# Shaping a nanobody against a DUF5071 protein

The target is a DUF5071 domain-containing protein from Paenibacillaceae: MSDLHTLLPRDKHDFERVNDLKNIDQLDLIKLIPELLEWLQDINWPIAIEISKLLLTVPQETIPYIRNVIAGEDDIWKEWCLRYFVMELPTELIQSLQEDIERIAYRPTKGEELEEVNITAQELLK

The starting nanobody, numbered sequentially along its chain: QVQLQESGGGLVQPGGSLRLSCAASGFTGRIIFEYWVRQAPEKGLEWVSTIKLKDGETYYKDSVKGRFTVSRDNAKNTLYLQMNSLKPEDAAQYYCATVVLGRGVTEYRGQGTQVTVSS

A model of the two together, with the target as the first chain:
């Protein structure tokens, strides 16, 4: 069987595959969320914004994975998940991340402070 | 309002050179990276080159490495693409894109400039 991973972009500039992902069944897209979210680790590539738009079509299902990123140690990934995904969520879904956002905003780790994740979290709370 | 203005396209012979410019104005927030893409007739959009503003790192499509150089004048907010040893395969409409960080991330893309390579 071809596994769903064969639908992922082949590299950081694969516009063709990203466009094809817009047309897949939503249940299949949900299965790809963890792998798609990894593309936000390095947001300086043209396909990253299109991938964030894909994730925003399944926002509720993506939130648990956002919590996993926030609980982890990759502070750059946290910053871009907040900027590319969380900032664009409906207010009620941002509220589901309220405790995580408040912790980062006011009690950041040293790494979160160095990467300015706390500043981004503060902007979310305004 | 952000405006991107590409210029520098034109007609050259194979082996010739062109320098594309992309002047950005009217933005709020900060540019995090910029890139060049191109589109030939009946083809999809093809990435050419990226420059990251934070550290100045540059990236190129394999087929243009060694021939194209992306650079930026930060004082003028102008992106450049120096294109040497042009081939017929390089003929396309070239677009610059600017990715700006404000509250969220927004991409702006210009209207493009035409590069034609003919014998």
């Amino acid at each position: 069987m071809s596994d769903l991973h064969t639908l992922l972009p082949r590299d950081k500039h694969d516009f063709e595959r990203v466009n094809d992902l817009k047309n897949i069944d939503q249940l299949d897209l949900i299965k790809l969320i963890p792998e798609l979210l990894e593309w936000l680790q390095d947001i300086n590539w043209p396909i990253a914004i299109e991938i964030s738009k894909l994730l925003l079509t399944v926002p509720q299902e993506t939130i648990p994975y956002i919590r996993n990123v926030i609980a982890g140690e990759d502070d750059i990934w946290k910053e871009w998940c907040l900027r590319y995904f969380v900032m664009e969520l409906p207010t009620e879904l941002i509220q589901s991340l309220q405790e995580d956002i408040e912790r980062i905003a006011y009690r950041p780790t040293k790494g979160e402070e160095l990467e300015e994740v706390n500043i981004t979290a503060q902007e979310l709370l305004k | 309002q952000v405006q991107l203005q590409e210029s520098g396209g034109g007609l050259v012979q194979p082996g010739g050179s062109l320098r594309l410019s992309c002047a950005a104005s009217g933005f709020t927030g900060r540019i995090i990276f910029e890139y060049w893409v191109r589109q030939a007739p009946e083809k999809g959009l093809e990435w050419v080159s990226t420059i990251k503003l934070k550290d100045g790192e540059t990236y190129y499509k394999d087929s243009v490495k060694g021939r194209f150089t992306v650079s930026r004048d930060n004082a003028k907010n102008t992106l450049y693409l120096q294109m040497n040893s042009l081939k017929p395969e390089d003929a396309a409409q070239y677009y610059c894109a600017t990715v700006v960080l404000g509250r969220g991330v927004t991409e702006y893309r210009g209207q493009g400039t035409q590069v034609t390579v003919s014998s």

Every structure and outcome here is computed rather than measured.

## CDR1, CDR2 and the CDR3 loop

Q: With the starting nanobody as our template, how does I32L plus T50V rate as a change to binding?

A: Neutral, by prediction. In CDR1, residue 32 trades target W80 for target I43. In CDR2, valine settles against target P46, which threonine only grazes. The template stays.

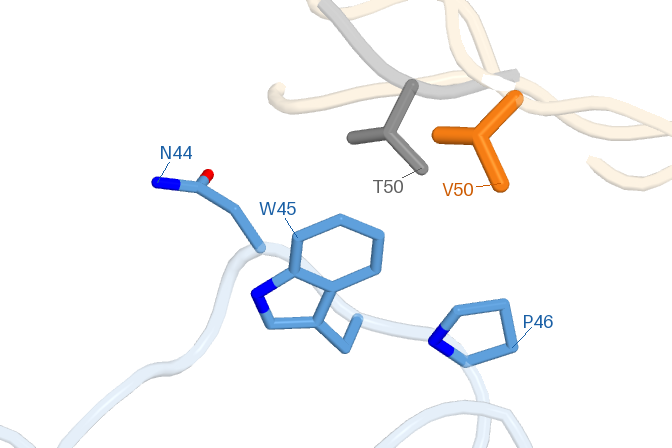
T50V beside target N44, W45 and P46, with the old side chain gray, the new one orange and target residues blue. Dashes in these pictures mark polar contacts in a single prediction; the text follows the consensus of the predictions, so the two can differ.

Q: Which binds more tightly, the T50L mutant or the template?

A: Neither; they are predicted to be about equivalent. Threonine skims target N44, W45 and P46, while leucine skims only W45, and binder Y59 loses its contact there. The larger side chain finds no snug fit, and we keep the template.

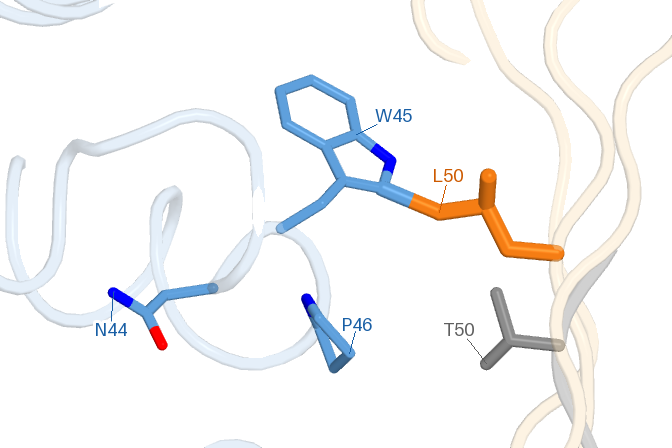
T50L with target N44, W45 and P46.

Q: Which way does binding move with L101E and G102R in CDR3?

A: Downward, in the prediction. In the template, L101 rests against target W80 and R83, and G102 makes a backbone hydrogen bond to that arginine. The mutant cannot be placed reliably. Charging a hydrophobic contact or losing glycine's flexibility could each be responsible.

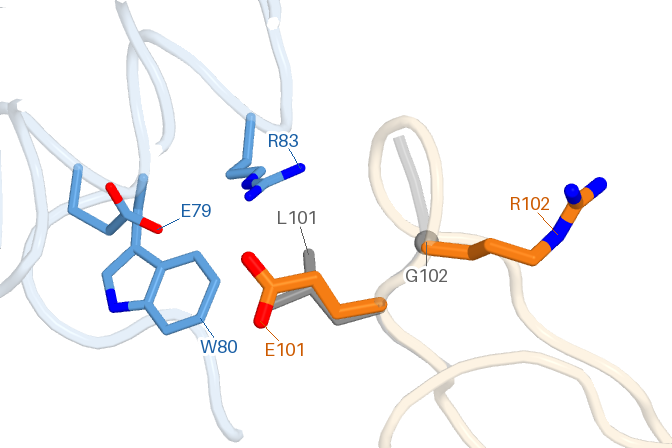
L101E and G102R laid onto the template's pose, near target E79, W80 and R83.

Q: If we introduce I32L alone, does binding go down?

A: No, it is expected to hold steady. Isoleucine leans on target W80, whereas leucine only brushes target I43, N44 and W80. That particular contact with the tryptophan seems to contribute little.

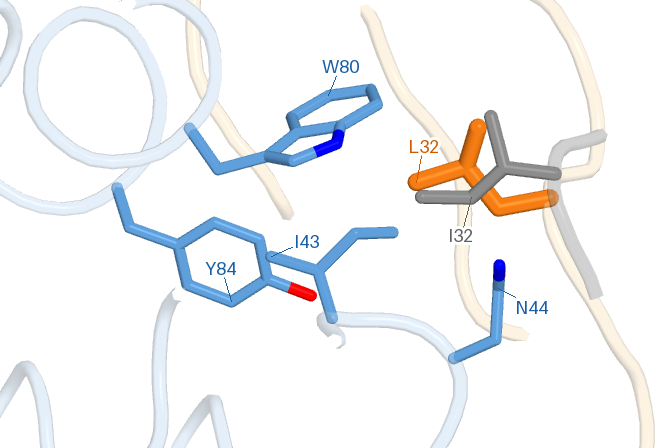
I32L with target I43, N44, W80 and Y84.

Q: Is a mutant with Y35N and E107D worth making for tighter binding?

A: No, it is predicted to bind worse. Y35 in CDR1 normally meets target P46, and E107 in CDR3 lies against target I49. Shorter polar side chains may fail to cover these nonpolar surfaces, though the mutant's placement is too uncertain to tell.

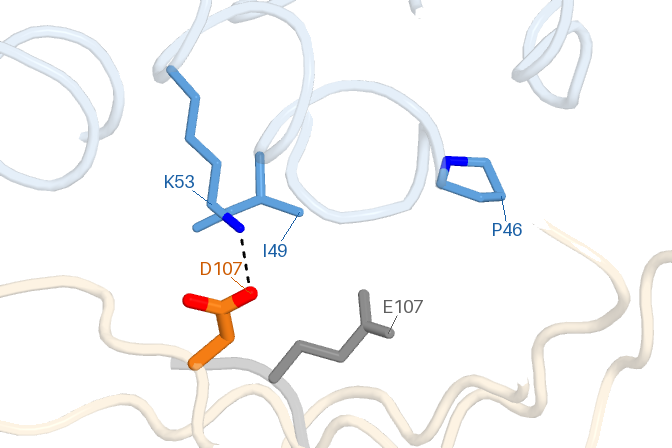
E107D with target P46, I49 and K53.

## The target's N44 loop and neighboring helices

Q: How should we rate K52L together with T106R?

A: Beneficial, according to the prediction. In CDR2, leucine keeps lysine's contact with target N44. In CDR3, threonine barely reaches target I49, but the long, positive arginine forms a salt bridge with target E88. Nearby contacts shift too: binder T50 gains target P46 while binder Y35 loses it. The salt bridge is a plausible cause, though neither change is tested alone. This mutant becomes the template.

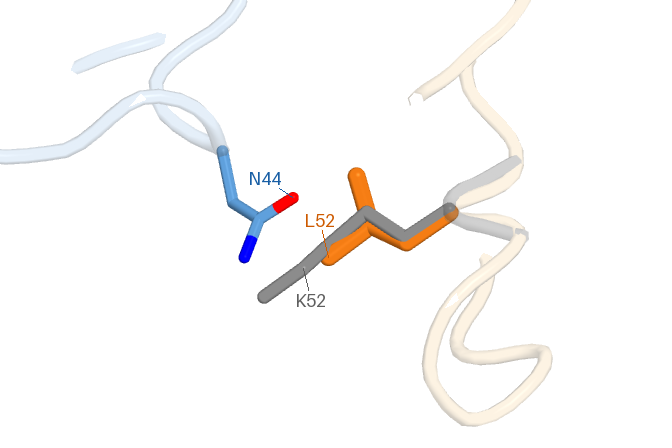
K52L beside target N44, with the old binder laid onto the new pose.

Q: Compare the mutant carrying F33D and V105Y with the template: which holds the target better?

A: The template, by a wide predicted margin. Its F33 covers target P46, and its V105 nestles among target I49, R83 and Y84. No dependable arrangement emerges for the mutant. Aspartate is a poor partner for proline's nonpolar ring, and tyrosine may be too large for valine's space.

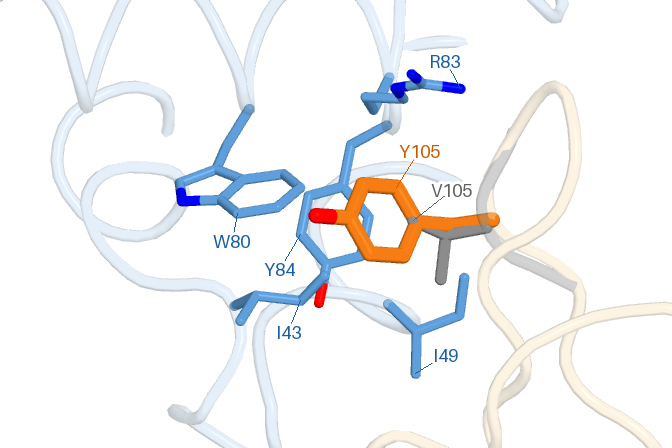
V105Y laid onto the template's pose, among target I43, I49, W80, R83 and Y84.

Q: Where does binding go with Y35F and V105N?

A: Sharply down, as modelled, with no trustworthy binding geometry. Y35, now against target F15, loses only a hydroxyl. V105N puts an amide where valine meets target I49, R83 and Y84. Burying a polar group without partners is costly, so we might suspect V105N, but the pair cannot be separated.

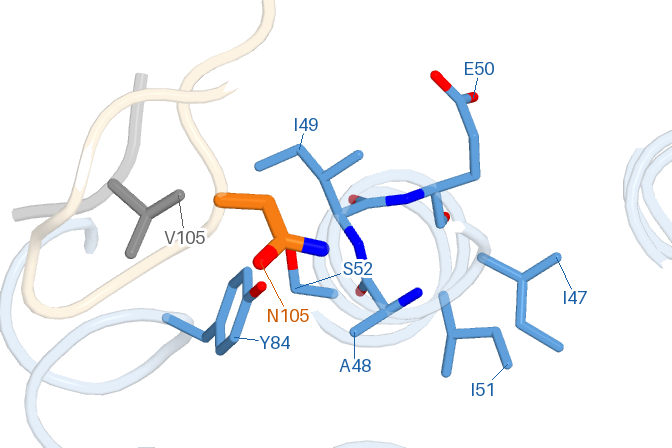
V105N laid onto the template's pose, near target I47 through S52 and Y84.

Q: So if we introduce E107Q, does binding drop?

A: No, predicted binding rises. Glutamate makes a salt bridge with target K53 but also sits near the negative target E50. Glutamine gives up the bridge, keeps the contact with target I49 and hydrogen-bonds to E50. Replacing repulsion with a hydrogen bond apparently outweighs the loss. Q107 joins the template.

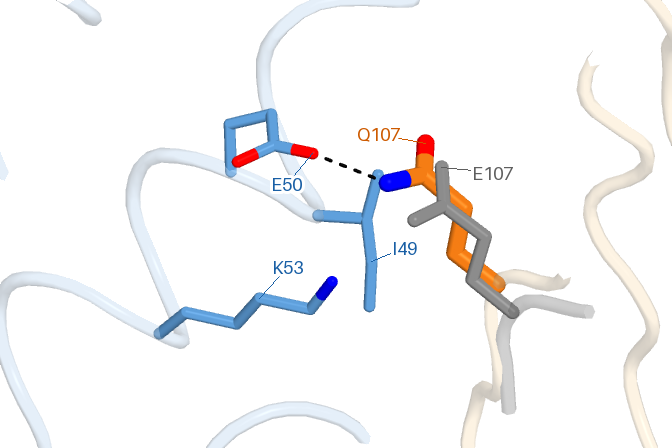
E107Q with target I49, E50 and K53.

Q: Would L101Y with G104Q be worth synthesizing for a tighter grip?

A: No, it is expected to bind far worse. L101 fits against target I43 and W80, while G104 lies just within reach of target R83, M87 and E88. Both changes add bulk and may crowd or reshape CDR3, although no reliable model of this complex confirms it.

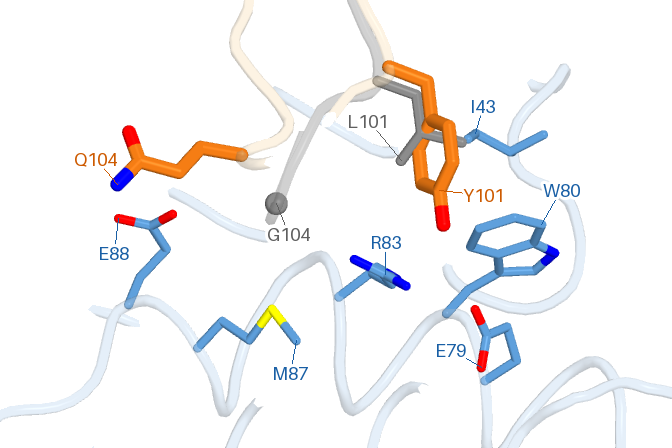
L101Y and G104Q laid onto the template's pose, near target I43, W80, R83, M87 and E88.

Q: What rating do Y59H and R103W earn together?

A: Harmful, the prediction says. In CDR2, Y59 hydrogen-bonds to target K12 and lies against it and target H13; histidine hardly reaches either. R103 has hydrogen bonds to target R83, through backbone, and to the backbone of target E123. Tryptophan instead bonds to the backbone of target M87 and spreads over M87, E123 and L124. The added packing seemingly fails to repay what is lost, which includes binder L101's contact with target I43.

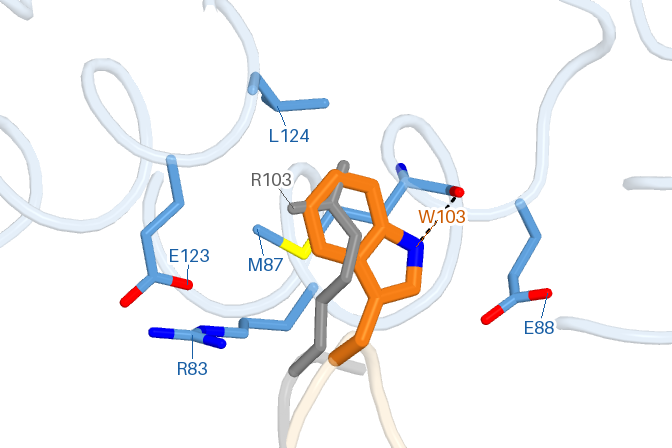
R103W with target R83, M87, E88, E123 and L124.

Q: Which is the tighter binder, the template or a mutant with R106E and Q107E?

A: The template is predicted to be. E106 loses the salt bridge to target E88 and merely grazes target I49. E107 regains target K53 but again faces the like charge of target E50. This undoes a favorable change, so we cannot say how much losing R106 adds.

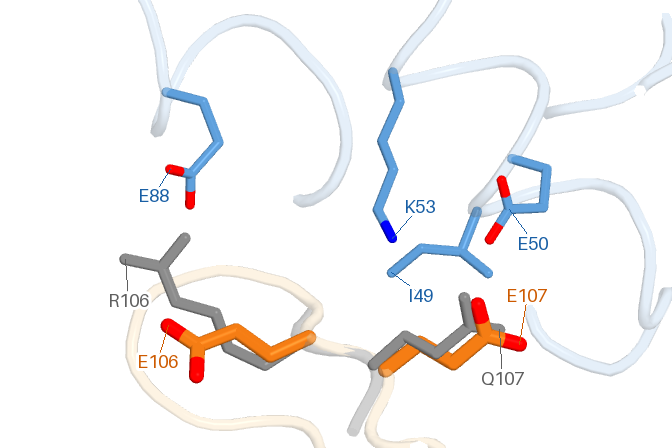
R106E and Q107E with target I49, E50, K53 and E88.

Q: In which direction does V99Y move binding?

A: Steeply downward, by computation. This CDR3 valine only brushes target I49, so its contacts do not explain the drop, and the mutant has no convincing docked position. Perhaps tyrosine crowds the interface or disturbs the loop.

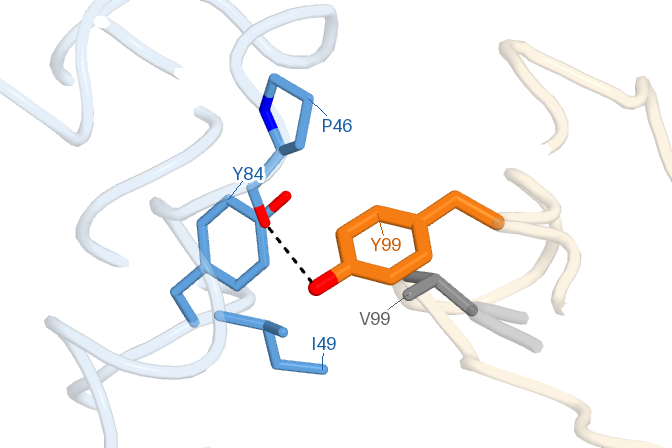
V99Y laid onto the template's pose, near target P46, I49 and Y84.

## CDR2 and CDR3 together

Q: If we make T50L and V105I, does binding fall?

A: No, it is predicted to improve. L50 retains threonine's contact with target P46 and adds target F15. I105 keeps target R83 and Y84 and exchanges target I49 for I43. Binder K61 gains a salt bridge with target E16, while binder F33, Y35 and Q107 shed some contacts. Modestly larger hydrophobic residues may fill the space better. T50L alone is neutral in the starting design, so the gain could reflect V105I or the altered surroundings. Both changes enter the template.

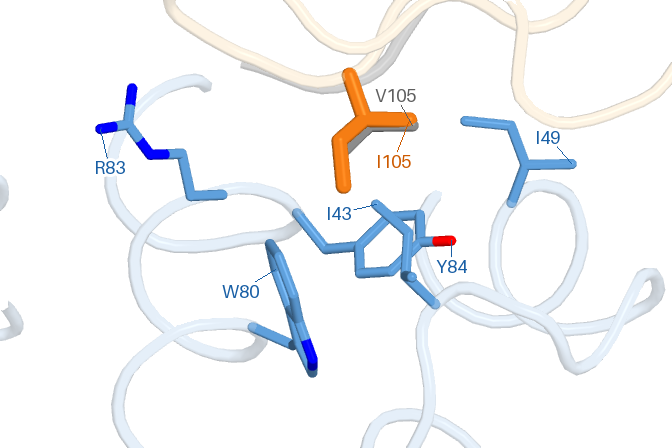
V105I with target I43, I49, W80, R83 and Y84.

Q: Is the mutant with Y59N and G102Y worth making if we want tighter binding?

A: Likely yes, as predicted binding improves. N59 stays against target H13 but loses tyrosine's hydrogen bond to target K12. G102 now only skims target R83, and Y102 finds no steady partner. These local contacts do not explain the gain, which may arise elsewhere: binder E57 forms a salt bridge with target K12, binder L50 reaches target H13, and binder K54 meets target N44, although binder Q107 loses its bond to target E50. Both changes are kept.

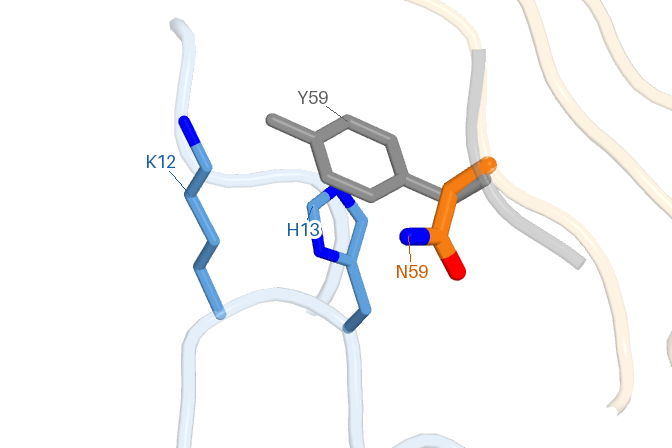
Y59N with target K12 and H13.

## The whole interface

The best design carries T50L, K52L, Y59N, G102Y, V105I, T106R and E107Q. It is predicted to bind far better than the start, and its interface is modelled with confidence.

Its sequence: QVQLQESGGGLVQPGGSLRLSCAASGFTGRIIFEYWVRQAPEKGLEWVSLILLKDGETNYKDSVKGRFTVSRDNAKNTLYLQMNSLKPEDAAQYYCATVVLYRGIRQYRGQGTQVTVSS

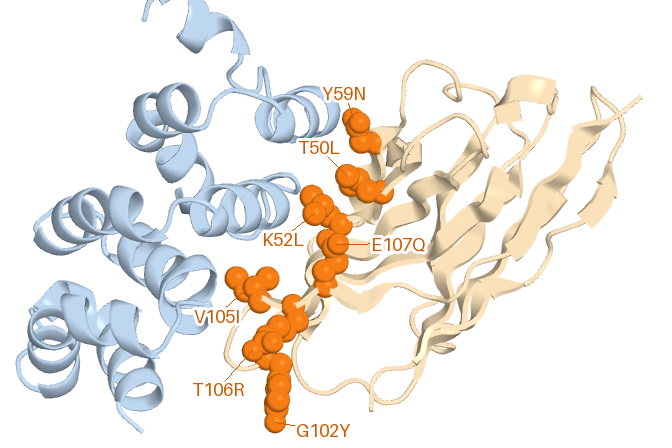
The final complex, with the target pale blue, the binder pale orange and side chains that differ from the start as orange spheres.

What does this target want? The predictions favor medium-sized aliphatic side chains at binder 101 and 105, covering target I43, W80, R83 and Y84. They also favor hydrophobic cover for target F15 and the I43 to P46 loop, supplied by binder I32, F33, W47, L50 and L52.

Around these patches, they favor matched polar partners: binder R106 with target E88, binder E57 with target K12, and binder R103 hydrogen-bonding to target R83 and E123. At binder 107, near target E50, a neutral amide fares better than an acid.

The predictions argue against tyrosine at binder 99 and, less certainly because those changes come in pairs, against polar or bulky aromatic residues at 101 and 105 and acids at 33 and 106.